This site on a tetratricopeptide repeat protein from Halorhodospira sp. 9622 poses a problem of charge. Its helices carry many glutamates and aspartates, interspersed with arginines and small patches of leucine and alanine. A binder that covers those charged groups has to replace the water it displaces with suitable polar partners.

Target sequence: ADRHPRSAKVAHALGSIAEKRERWPEAAEHLQQALDRGSSSAQVHTQLAQVQRRLENLEAVEQHLAQALAERGDFAPARILQARIRRDAGRVDEAVELLDGVIERDPENVSA

The starting binder was an antibody Fv: VH: QVQLLQSGAELVRPGSSVKISCKASGYTSTHFYMHWVKQRPGQGLEWIGQIFLKSGNTHYNGNFRDKATLTADKSSSTAYMHLSSLTSEDSAVYFCARSNLGIPKLEYWGQGTLVTVSA VL: DIQMTQSPASLSVSVGETVTITCRASENIRIYLIWYQQKQGKSPQLLVYATKLLQDGVPSRFSGSGSGTQYSLKINSLQSEDFGSYYCQHSHDYPWTFGAGTKLEIK

Here is the predicted structure of the unmutated complex.
């Protein structure tokens, strides 16, 4: 590790690498550093939500999804994860409505 | 610029019914919820229910299930609330308010429709 | 139904003071707490959603916080335009419910 303050871009890259290697606590730490250093985006928040879901921190997942959607209201990855959470909570109609919006904007989104 | 325009004030007699409209403009999608909120004079806010414009799916506050019926015309982006069997307790301002999918918040509000129930 | 207990019911304060309004939910509502401002004779206006996210155009002197069943709205350095009524609301489950409101008046 270098001794200089890390850029937001470097922290994001380190977080993405840790996420790919399934090192969830390390991924969360690096992604949070990316946010703290000004790399706030729907993508970074959604990545952190995915990582927090693996860590079973539901409230953190929900807060990061809210942040992602506040930054970009139609961000498909965030809406898909949100729909999964609502389905798991038994709110099937809400999950369907979320996914219907994703499919309407991108009909070829097979994850939806 | 999203705007919600509600129908005008209503003066009605007990036992009758009224239908209030709320037209959304400045937005081309029907992927939103229209909510209805009651406020009696000098009182707080009371959520009546919601309707998803595209599907017509509804959820009601149980206190209003036998009072209010929500419908929508998605081709005109207009939501309606029908209030039945009116009593003096139904005298209030009724607001429509819109939320989009994903973030549950009432971001846009109509101007309110005053309903006065008087003999 | 989730009950929202809001306090205080009213508050008399001066411009420049700092105010905290609280809202207690009868159940855990996680992040799903919303705050509105309503001026006399006007429609409510969204201030805060998801507990702590400011709606666009809302001044940074407003802040929201809380978790579980306890939530707060803080207004730093009150301005004359901040007087009015404030309502909390949860959107955690159906039905959505509001607190009874807090009337913020000029001392």
């Amino acid at each position: 590790a270098d001794r200089h303050p890390r850029s937001a871009k470097v922290a994001h890259a380190l977080g993405s690498i840790a996420e790919k290697r399934e090192r969830w606590p390390e991924a969360a730490e690096h992604l949070q550093q990316a946010l703290d250093r000004g790399s706030s985006s729907a993508q970074v928040h959604t990545q952190l939500a995915q990582v927090q879901r693996r860590l079973e921190n539901l409230e953190a997942v929900e807060q990061h999804l809210a942040q992602a959607l506040a930054e970009r209201g139609d961000f498909a990855p965030a809406r898909i994860l949100q729909a999964r959470i609502r389905r798991d909570a038994g709110r099937v109609d809400e999950a369907v409505e979320l996914l219907d919006g994703v499919i309407e904007r991108d009909p070829e989104n097979v994850s939806a | 610029q999203v705007q919600l325009l509600q129908s005008g004030a209503e003066l009605v007699r007990p036992g009758s019914s009224v239908k209030i409209s709320c037209k959304a403009s400045g937005y081309t999608s029907t992927h939103f919820y229209m909510h209805w909120v009651k406020q009696r004079p000098g009182q707080g806010l009371e959520w009546i229910g919601q309707i998803f414009l595209k599907s017509g799916n509804t959820h009601y506050n149980g206190n209003f299930r036998d009072k209010a019926t929500l419908t929508a015309d998605k081709s005109s982006s207009t939501a309606y609330m029908h209030l039945s069997s009116l009593t003096s307790e139904d005298s209030a301002v009724y607001f429509c308010a819109r939320s989009n999918l994903g973030i549950p918040k009432l971001e846009y509000w109509g101007q309110g429709t005053l309903v006065t129930v008087s003999a | 139904d989730i009950q929202m207990t809001q306090s205080p019911a009213s508050l008399s304060v001066s411009v420049g003071e700092t105010v905290t309004i609280t809202c207690r939910a009868s159940e855990n509502i996680r992040i799903y707490l919303i705050w509105y401002q309503q001026k006399q004779g006007k429609s409510p206006q969204l201030l805060v959603y998801a507990t702590k996210l400011l709606q666009d155009g809302v001044p940074s002197r407003f802040s929201g916080s809380g978790s579980g069943t306890q939530y707060s709205l803080k207004i730093n350095s009150l301005q004359s335009e901040d007087f009015g009524s404030y309502y909390c609301q949860h959107s955690h489950d159906y039905p959505w419910t509001f607190g009874a409101g807090t009337k913020l008046e000029i001392k």

Binder residues carry H: for the heavy chain or L: for the light chain, and target residues have no prefix. Numbering runs sequentially along each chain. All structures and binding outcomes here were computed predictions, with nothing measured.

## Mutant 1: All three heavy loops

The mutant combining H:Y33→W, H:K54→V and H:G102→A was predicted to fall far short of the starting design. Originally, H:Y33 hydrogen-bonded to E97, H:K54 formed a salt bridge with D100, and the H:G102 backbone hydrogen-bonded to Q82 and R86. The mutant could not be placed reliably on the target, and no single mutation could be blamed. The starting Fv remained the working design.

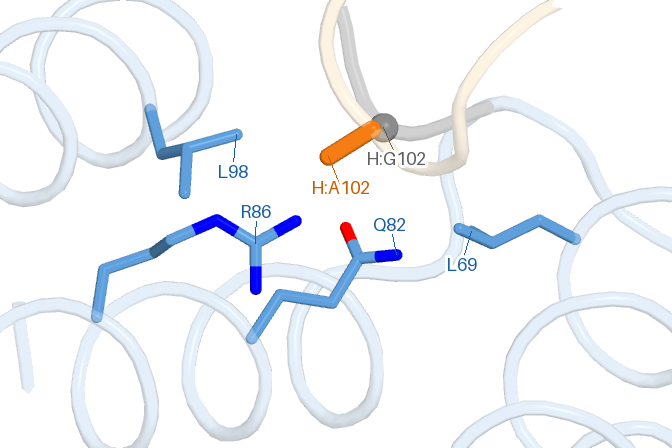
H:G102→A near L69, Q82, R86 and L98, with the old residue gray, the new one orange and the target's residues blue. Throughout, dashed lines are the polar contacts of just the one model drawn; the text follows the consensus of the predictions, so the two can differ.

## Mutant 2: Adding a hydroxyl

With H:F52→Y in place, the binder outperformed the working design in the prediction, and the mutation was kept. Both rings lay against E97 from CDR-H2. A hydroxyl may suit these acidic surroundings, but the unchanged contact did not explain the gain.

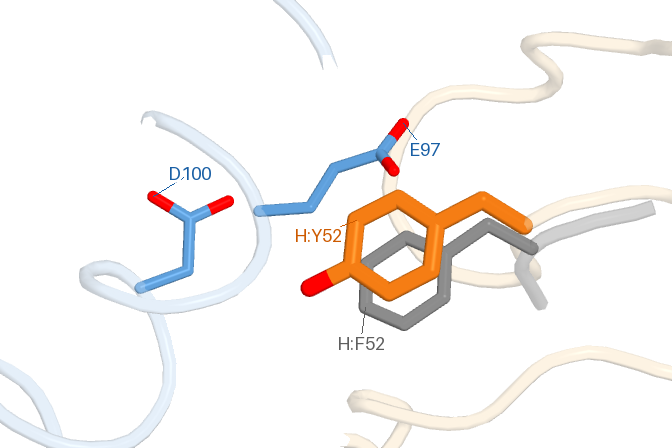
H:F52→Y beside E97 and D100.

## Mutant 3: Removing a hydroxyl

For H:Y33→F, predicted binding was down. Phenylalanine preserved this CDR-H1 position's packing against E97 but lost the hydrogen bond, suggesting that the carboxylate needed a polar partner here.

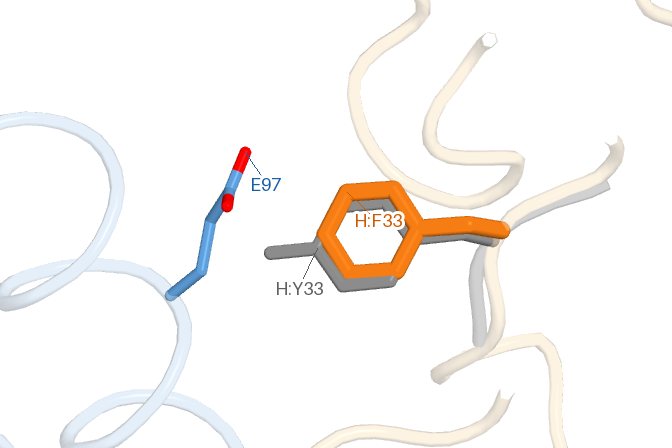
H:Y33→F beside E97.

## Mutant 4: CDR-H1 and CDR-L1

With H:Y27→L and L:I31→F, modelled binding weakened sharply. Neither residue at H:27 made a steady target contact. L:I31 had nestled against E59, E62 and Q63, whereas phenylalanine reached only E59 and Q63. The L:R30 salt bridge to E62 and the L:A50 backbone hydrogen bond to Q63 also disappeared. The larger ring may have displaced its neighbours, although an indirect effect of H:Y27→L could not be excluded.

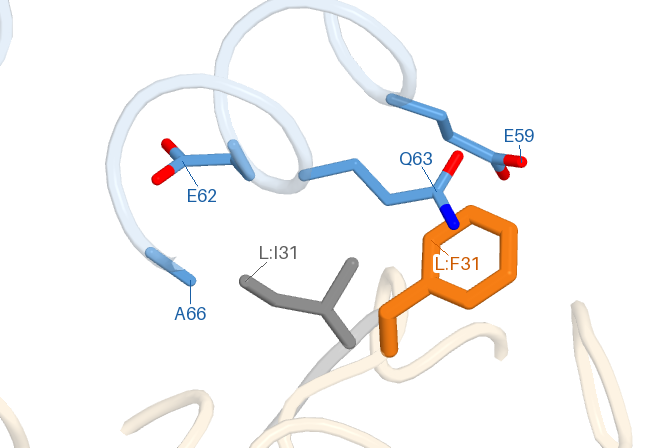
L:I31→F among E59, E62, Q63 and A66.

## Mutant 5: Acid to amide

L:D93→N appeared inconsequential for predicted binding. Aspartate in CDR-L3 had formed a salt bridge with R91, which asparagine only grazed. Salt bridges often repay little more than the cost of desolvating their charges, as may have happened here. The mutation was not kept.

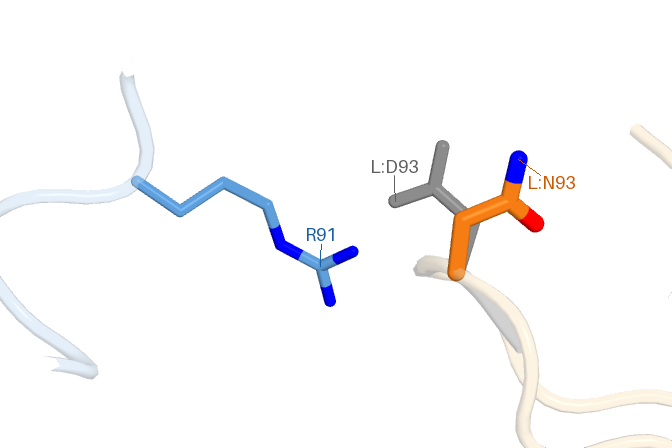
L:D93→N beside R91.

## Mutant 6: All three light loops

The combination of L:I31→V, L:L53→A and L:D93→T was predicted to perform far below the working design. The original residues had supplied packing against E59, E62 and Q63, packing against A66 and Q67, and the R91 salt bridge, respectively. No dependable arrangement of the complex emerged. Shortening two aliphatic side chains plausibly loosened the fit along that helix, but neither change was tested alone.

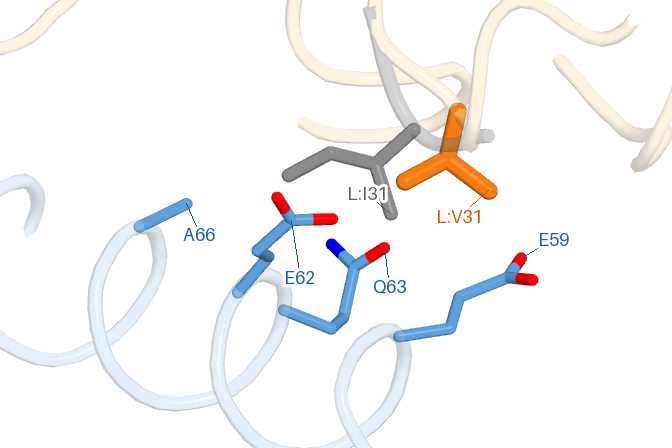
L:I31→V, overlaid on the earlier design's pose, near E59, E62, Q63 and A66.

## Mutant 7: Two tyrosines and a lysine

With H:Y52→N, L:K52→L and L:Y94→E in place, the binder trailed the working design by a wide predicted margin. H:Y52 had rested on E97 and L:K52 on Q63, while L:Y94 brushed E94. The mutant's placement was too uncertain to interpret. Losing a ring at E97 and bringing an acid near E94 were both possible causes.

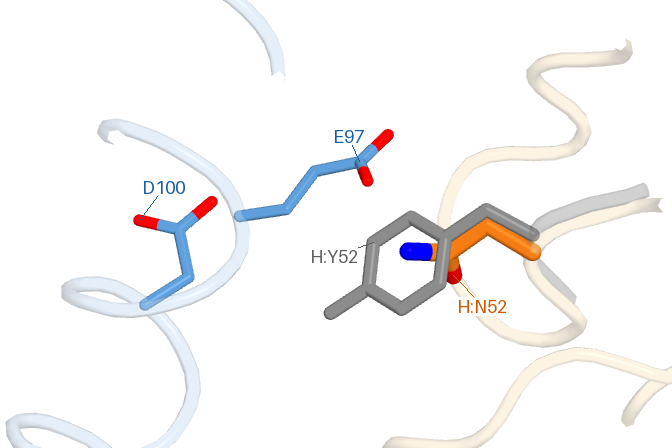
H:Y52→N beside E97 and D100.

## Mutant 8: Partners of the acids

For H:Y33→F, H:K54→L and L:R30→K, computed binding was far down, and no reliable complex was obtained. The mutations removed the hydroxyl that bonded to E97 and the charge that paired with D100, and altered the partner of E62. H:Y33→F had already been unfavorable alone, but the shares of the other two were unresolved.

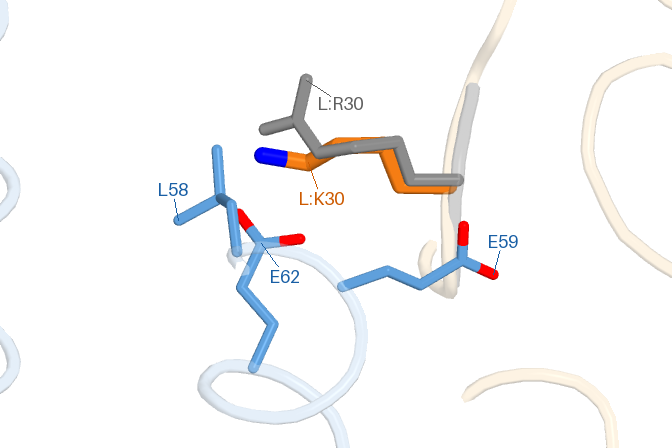
L:R30→K, overlaid on the earlier design's pose, near L58, E59 and E62.

## Mutant 9: Around D100 and E104

With H:H31→N and H:K54→R, predicted binding held steady. Asparagine retained histidine's hydrogen bond to E104 but gave up its packing against D100, G101 and E104. Arginine, like lysine, lay against D100 and formed a salt bridge. Preserving the polar links may have been enough, or opposing effects may have cancelled. The working design stayed unchanged.

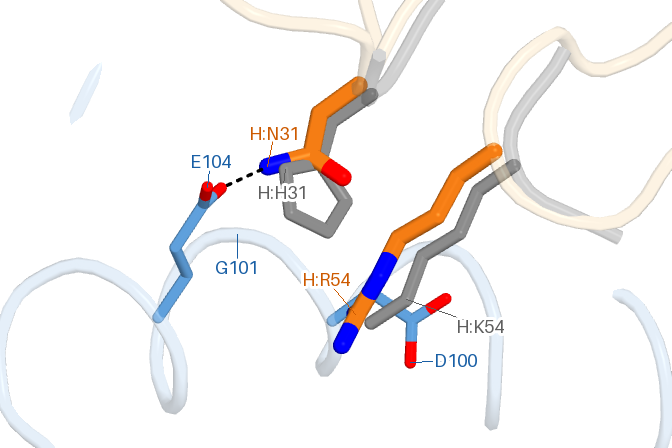
H:H31→N and H:K54→R near D100, G101 and E104.

## Mutant 10: An isomer and a charge reversal

L:L53→I with L:D93→R appeared to make little difference to modelled binding, and the pair was not kept. Isoleucine maintained the packing against A66 and Q67 and added A70. Arginine lost the salt bridge and only skimmed R91, while L:R30 stopped packing against E62. Tolerance of a reversed charge again suggested that the R91 bridge was dispensable.

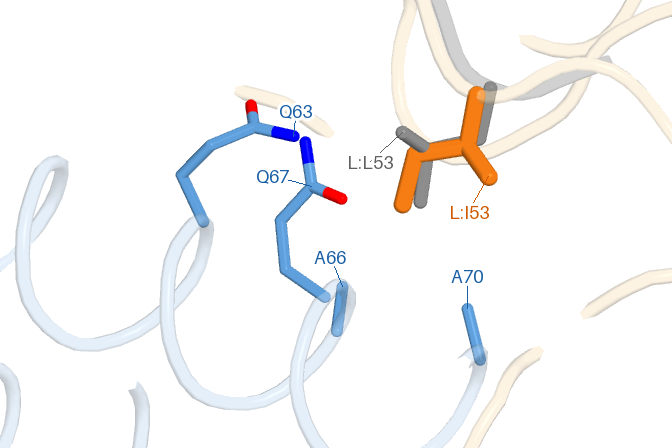
L:L53→I near Q63, A66, Q67 and A70.

## Mutant 11: Polar residues in CDR-H3

The mutant carrying H:L101→T and H:I103→D was predicted to outperform the working design, and replaced it. Threonine packed against E97 as leucine had. Aspartate exchanged isoleucine's nonpolar contact with L69 for a salt bridge to R79, and the H:G102 backbone gained a hydrogen bond to that same arginine. Engaging R79 probably helped, though neither mutation could take sole credit.

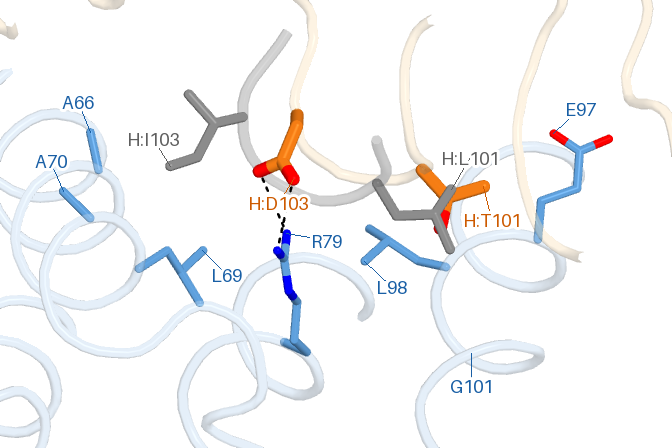
H:L101→T and H:I103→D near L69, R79, E97 and L98.

## Mutant 12: Redistributing charge

With H:K54→R, H:D103→I and L:R30→L in place, the binder surpassed the working design in the prediction, and all three were carried forward. H:R54 kept the D100 salt bridge and added packing there, as did nearby H:Y52. Restoring H:I103 traded the R79 salt bridge for contact with L69 again. R79 also lost its bond to H:G102, but H:T101 left E97 and hydrogen-bonded to R79 through both backbone and side chain.

In the light chain, L:R30 had been packing against L58 and E59, whereas leucine made only glancing contact with these and E62. The tighter fit at D100 and the new bonds to R79 were plausible sources of the gain, which belonged to the combination.

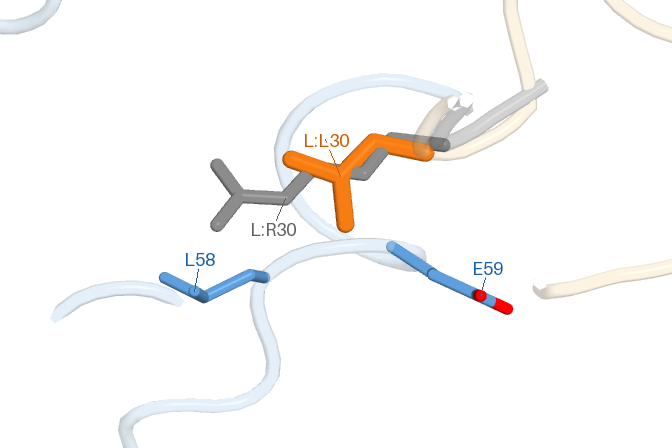
L:R30→L beside L58 and E59.

## Mutant 13: Serine to glycine

For H:S55→G, predicted binding was flat. Serine had scarcely reached E97 and glycine made no steady contact, so there seemed little to lose. Serine stayed in the working design.

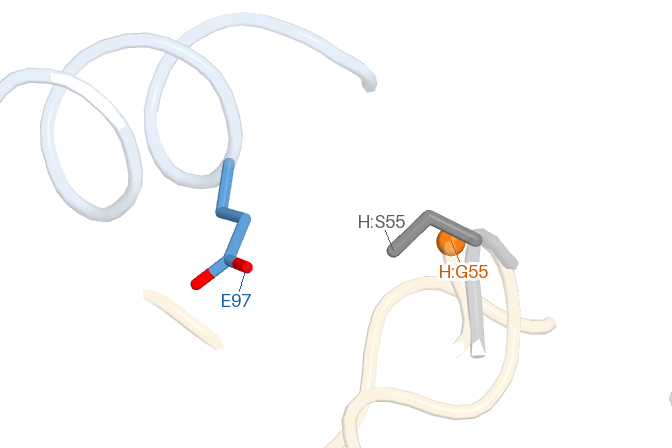
H:S55→G near E97.

## Mutant 14: A ring in CDR-L1

With L:L30→F, computed binding weakened. Leucine had lightly touched L58, E59 and E62, while phenylalanine brushed only E59. Elsewhere, H:T101 regained packing against E97. The ring may have fitted this edge less well, but such faint contacts did not clearly explain the loss.

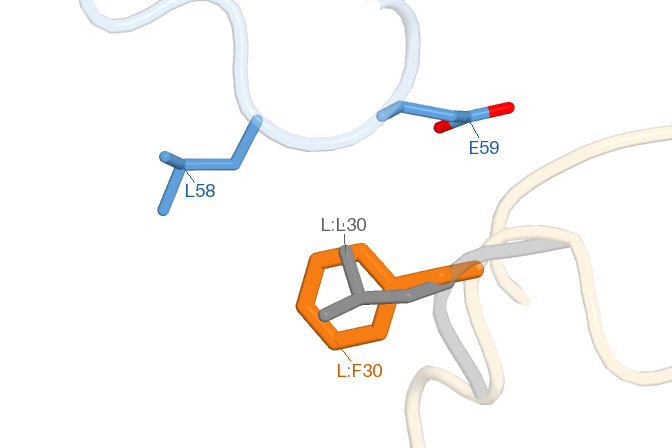
L:L30→F beside L58 and E59.

## Mutant 15: Tyrosine to arginine

H:Y33→R appeared neutral for predicted binding and was not adopted. A salt bridge to E97 replaced tyrosine's hydrogen bond and packing, while H:T101 gained contact with E97 and lost its backbone bond to R79. Set beside the phenylalanine result, this suggested that a polar partner for E97 mattered more than an aromatic ring.

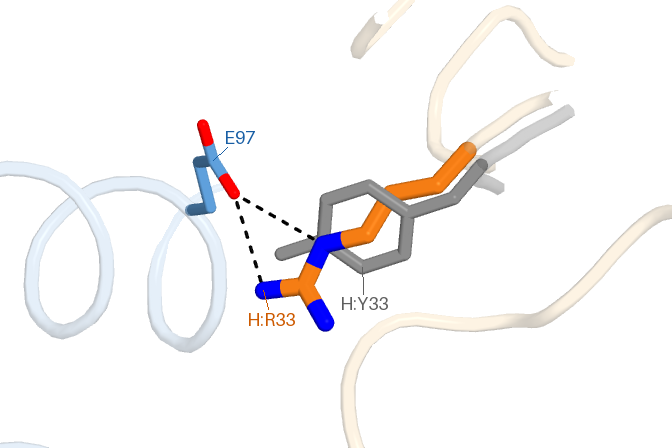
H:Y33→R beside E97.

## Mutant 16: Loops and framework

Together, H:T101→L, L:Y49→W and L:D93→T gave a binder predicted to perform like the working design, which was retained. Leucine replaced the hydrogen bonds to R79 with packing against R79, E97 and L98. The framework tryptophan lay against A66 and A70, where tyrosine had only grazed A70, and position L:93 remained marginal to R91. H:Y52 lost its packing against D100, and L:Y32 its hydrogen bond to R86. Added packing may have offset the lost contacts.

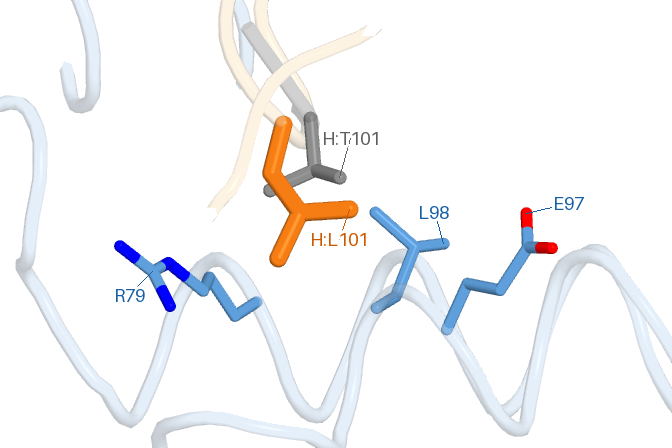
H:T101→L among R79, E97 and L98.

## Mutant 17: Two peripheral positions

With H:S55→A and L:N28→K in place, the binder fell below the working design in predicted binding. Their faint contacts with E97 and E59, respectively, vanished. E59 also lost packing from L:I31 and a backbone hydrogen bond from L:G68, and L:Y94 no longer packed against E94. A shift of the light chain could have explained the decline, but its cause was not isolated.

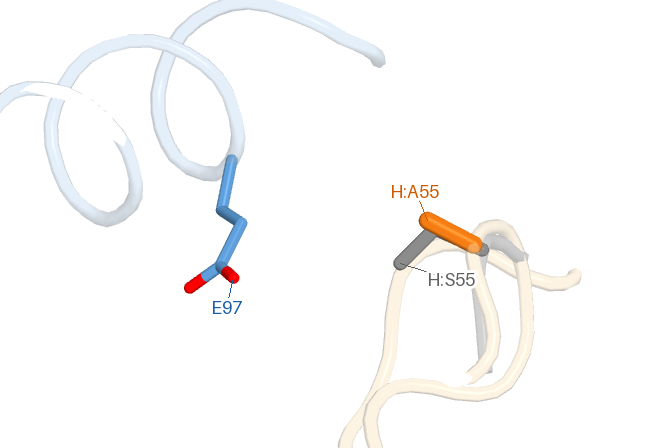
H:S55→A near E97.

## What the predictions favored

The best design was mutant 12, predicted to bind far better than the start. It carried H:F52→Y, H:K54→R, H:L101→T and L:R30→L.

Final sequence: VH: QVQLLQSGAELVRPGSSVKISCKASGYTSTHFYMHWVKQRPGQGLEWIGQIYLRSGNTHYNGNFRDKATLTADKSSSTAYMHLSSLTSEDSAVYFCARSNTGIPKLEYWGQGTLVTVSA VL: DIQMTQSPASLSVSVGETVTITCRASENILIYLIWYQQKQGKSPQLLVYATKLLQDGVPSRFSGSGSGTQYSLKINSLQSEDFGSYYCQHSHDYPWTFGAGTKLEIK

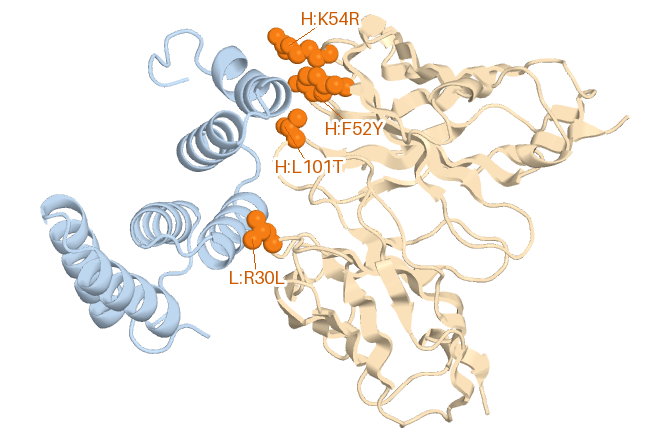
The final complex, with the target pale blue, the binder pale orange and the side chains that differ from the start as orange spheres.

The predictions favored hydrogen-bond donors and positive charge facing the acidic stretch from D93 to E104. In the final model, H:Y33 and H:N57 bonded to E97, H:N57 and H:H59 to D93, H:Y52 and H:R54 to D100, and H:H31 to E104. Tyrosine or arginine served at H:33, and tyrosine beat phenylalanine at both H:33 and H:52. In CDR-H3, the preferred combination paired H:T101 with R79, the H:G102 backbone with Q82, and nonpolar H:I103 with L69.

On the light chain, the predictions favored medium-sized aliphatic residues at L:30, L:31 and L:53, alongside L:Y32 bonding to E62 and R86, while the charge at L:93 mattered little. They argued against phenylalanine at L:30 and against leaving E97 without a polar partner at H:33. Less certainly, because the evidence came from combined mutations, they discouraged removing the positive charge at H:54, enlarging H:G102, resizing L:I31, trimming L:L53 or placing an acid at L:94.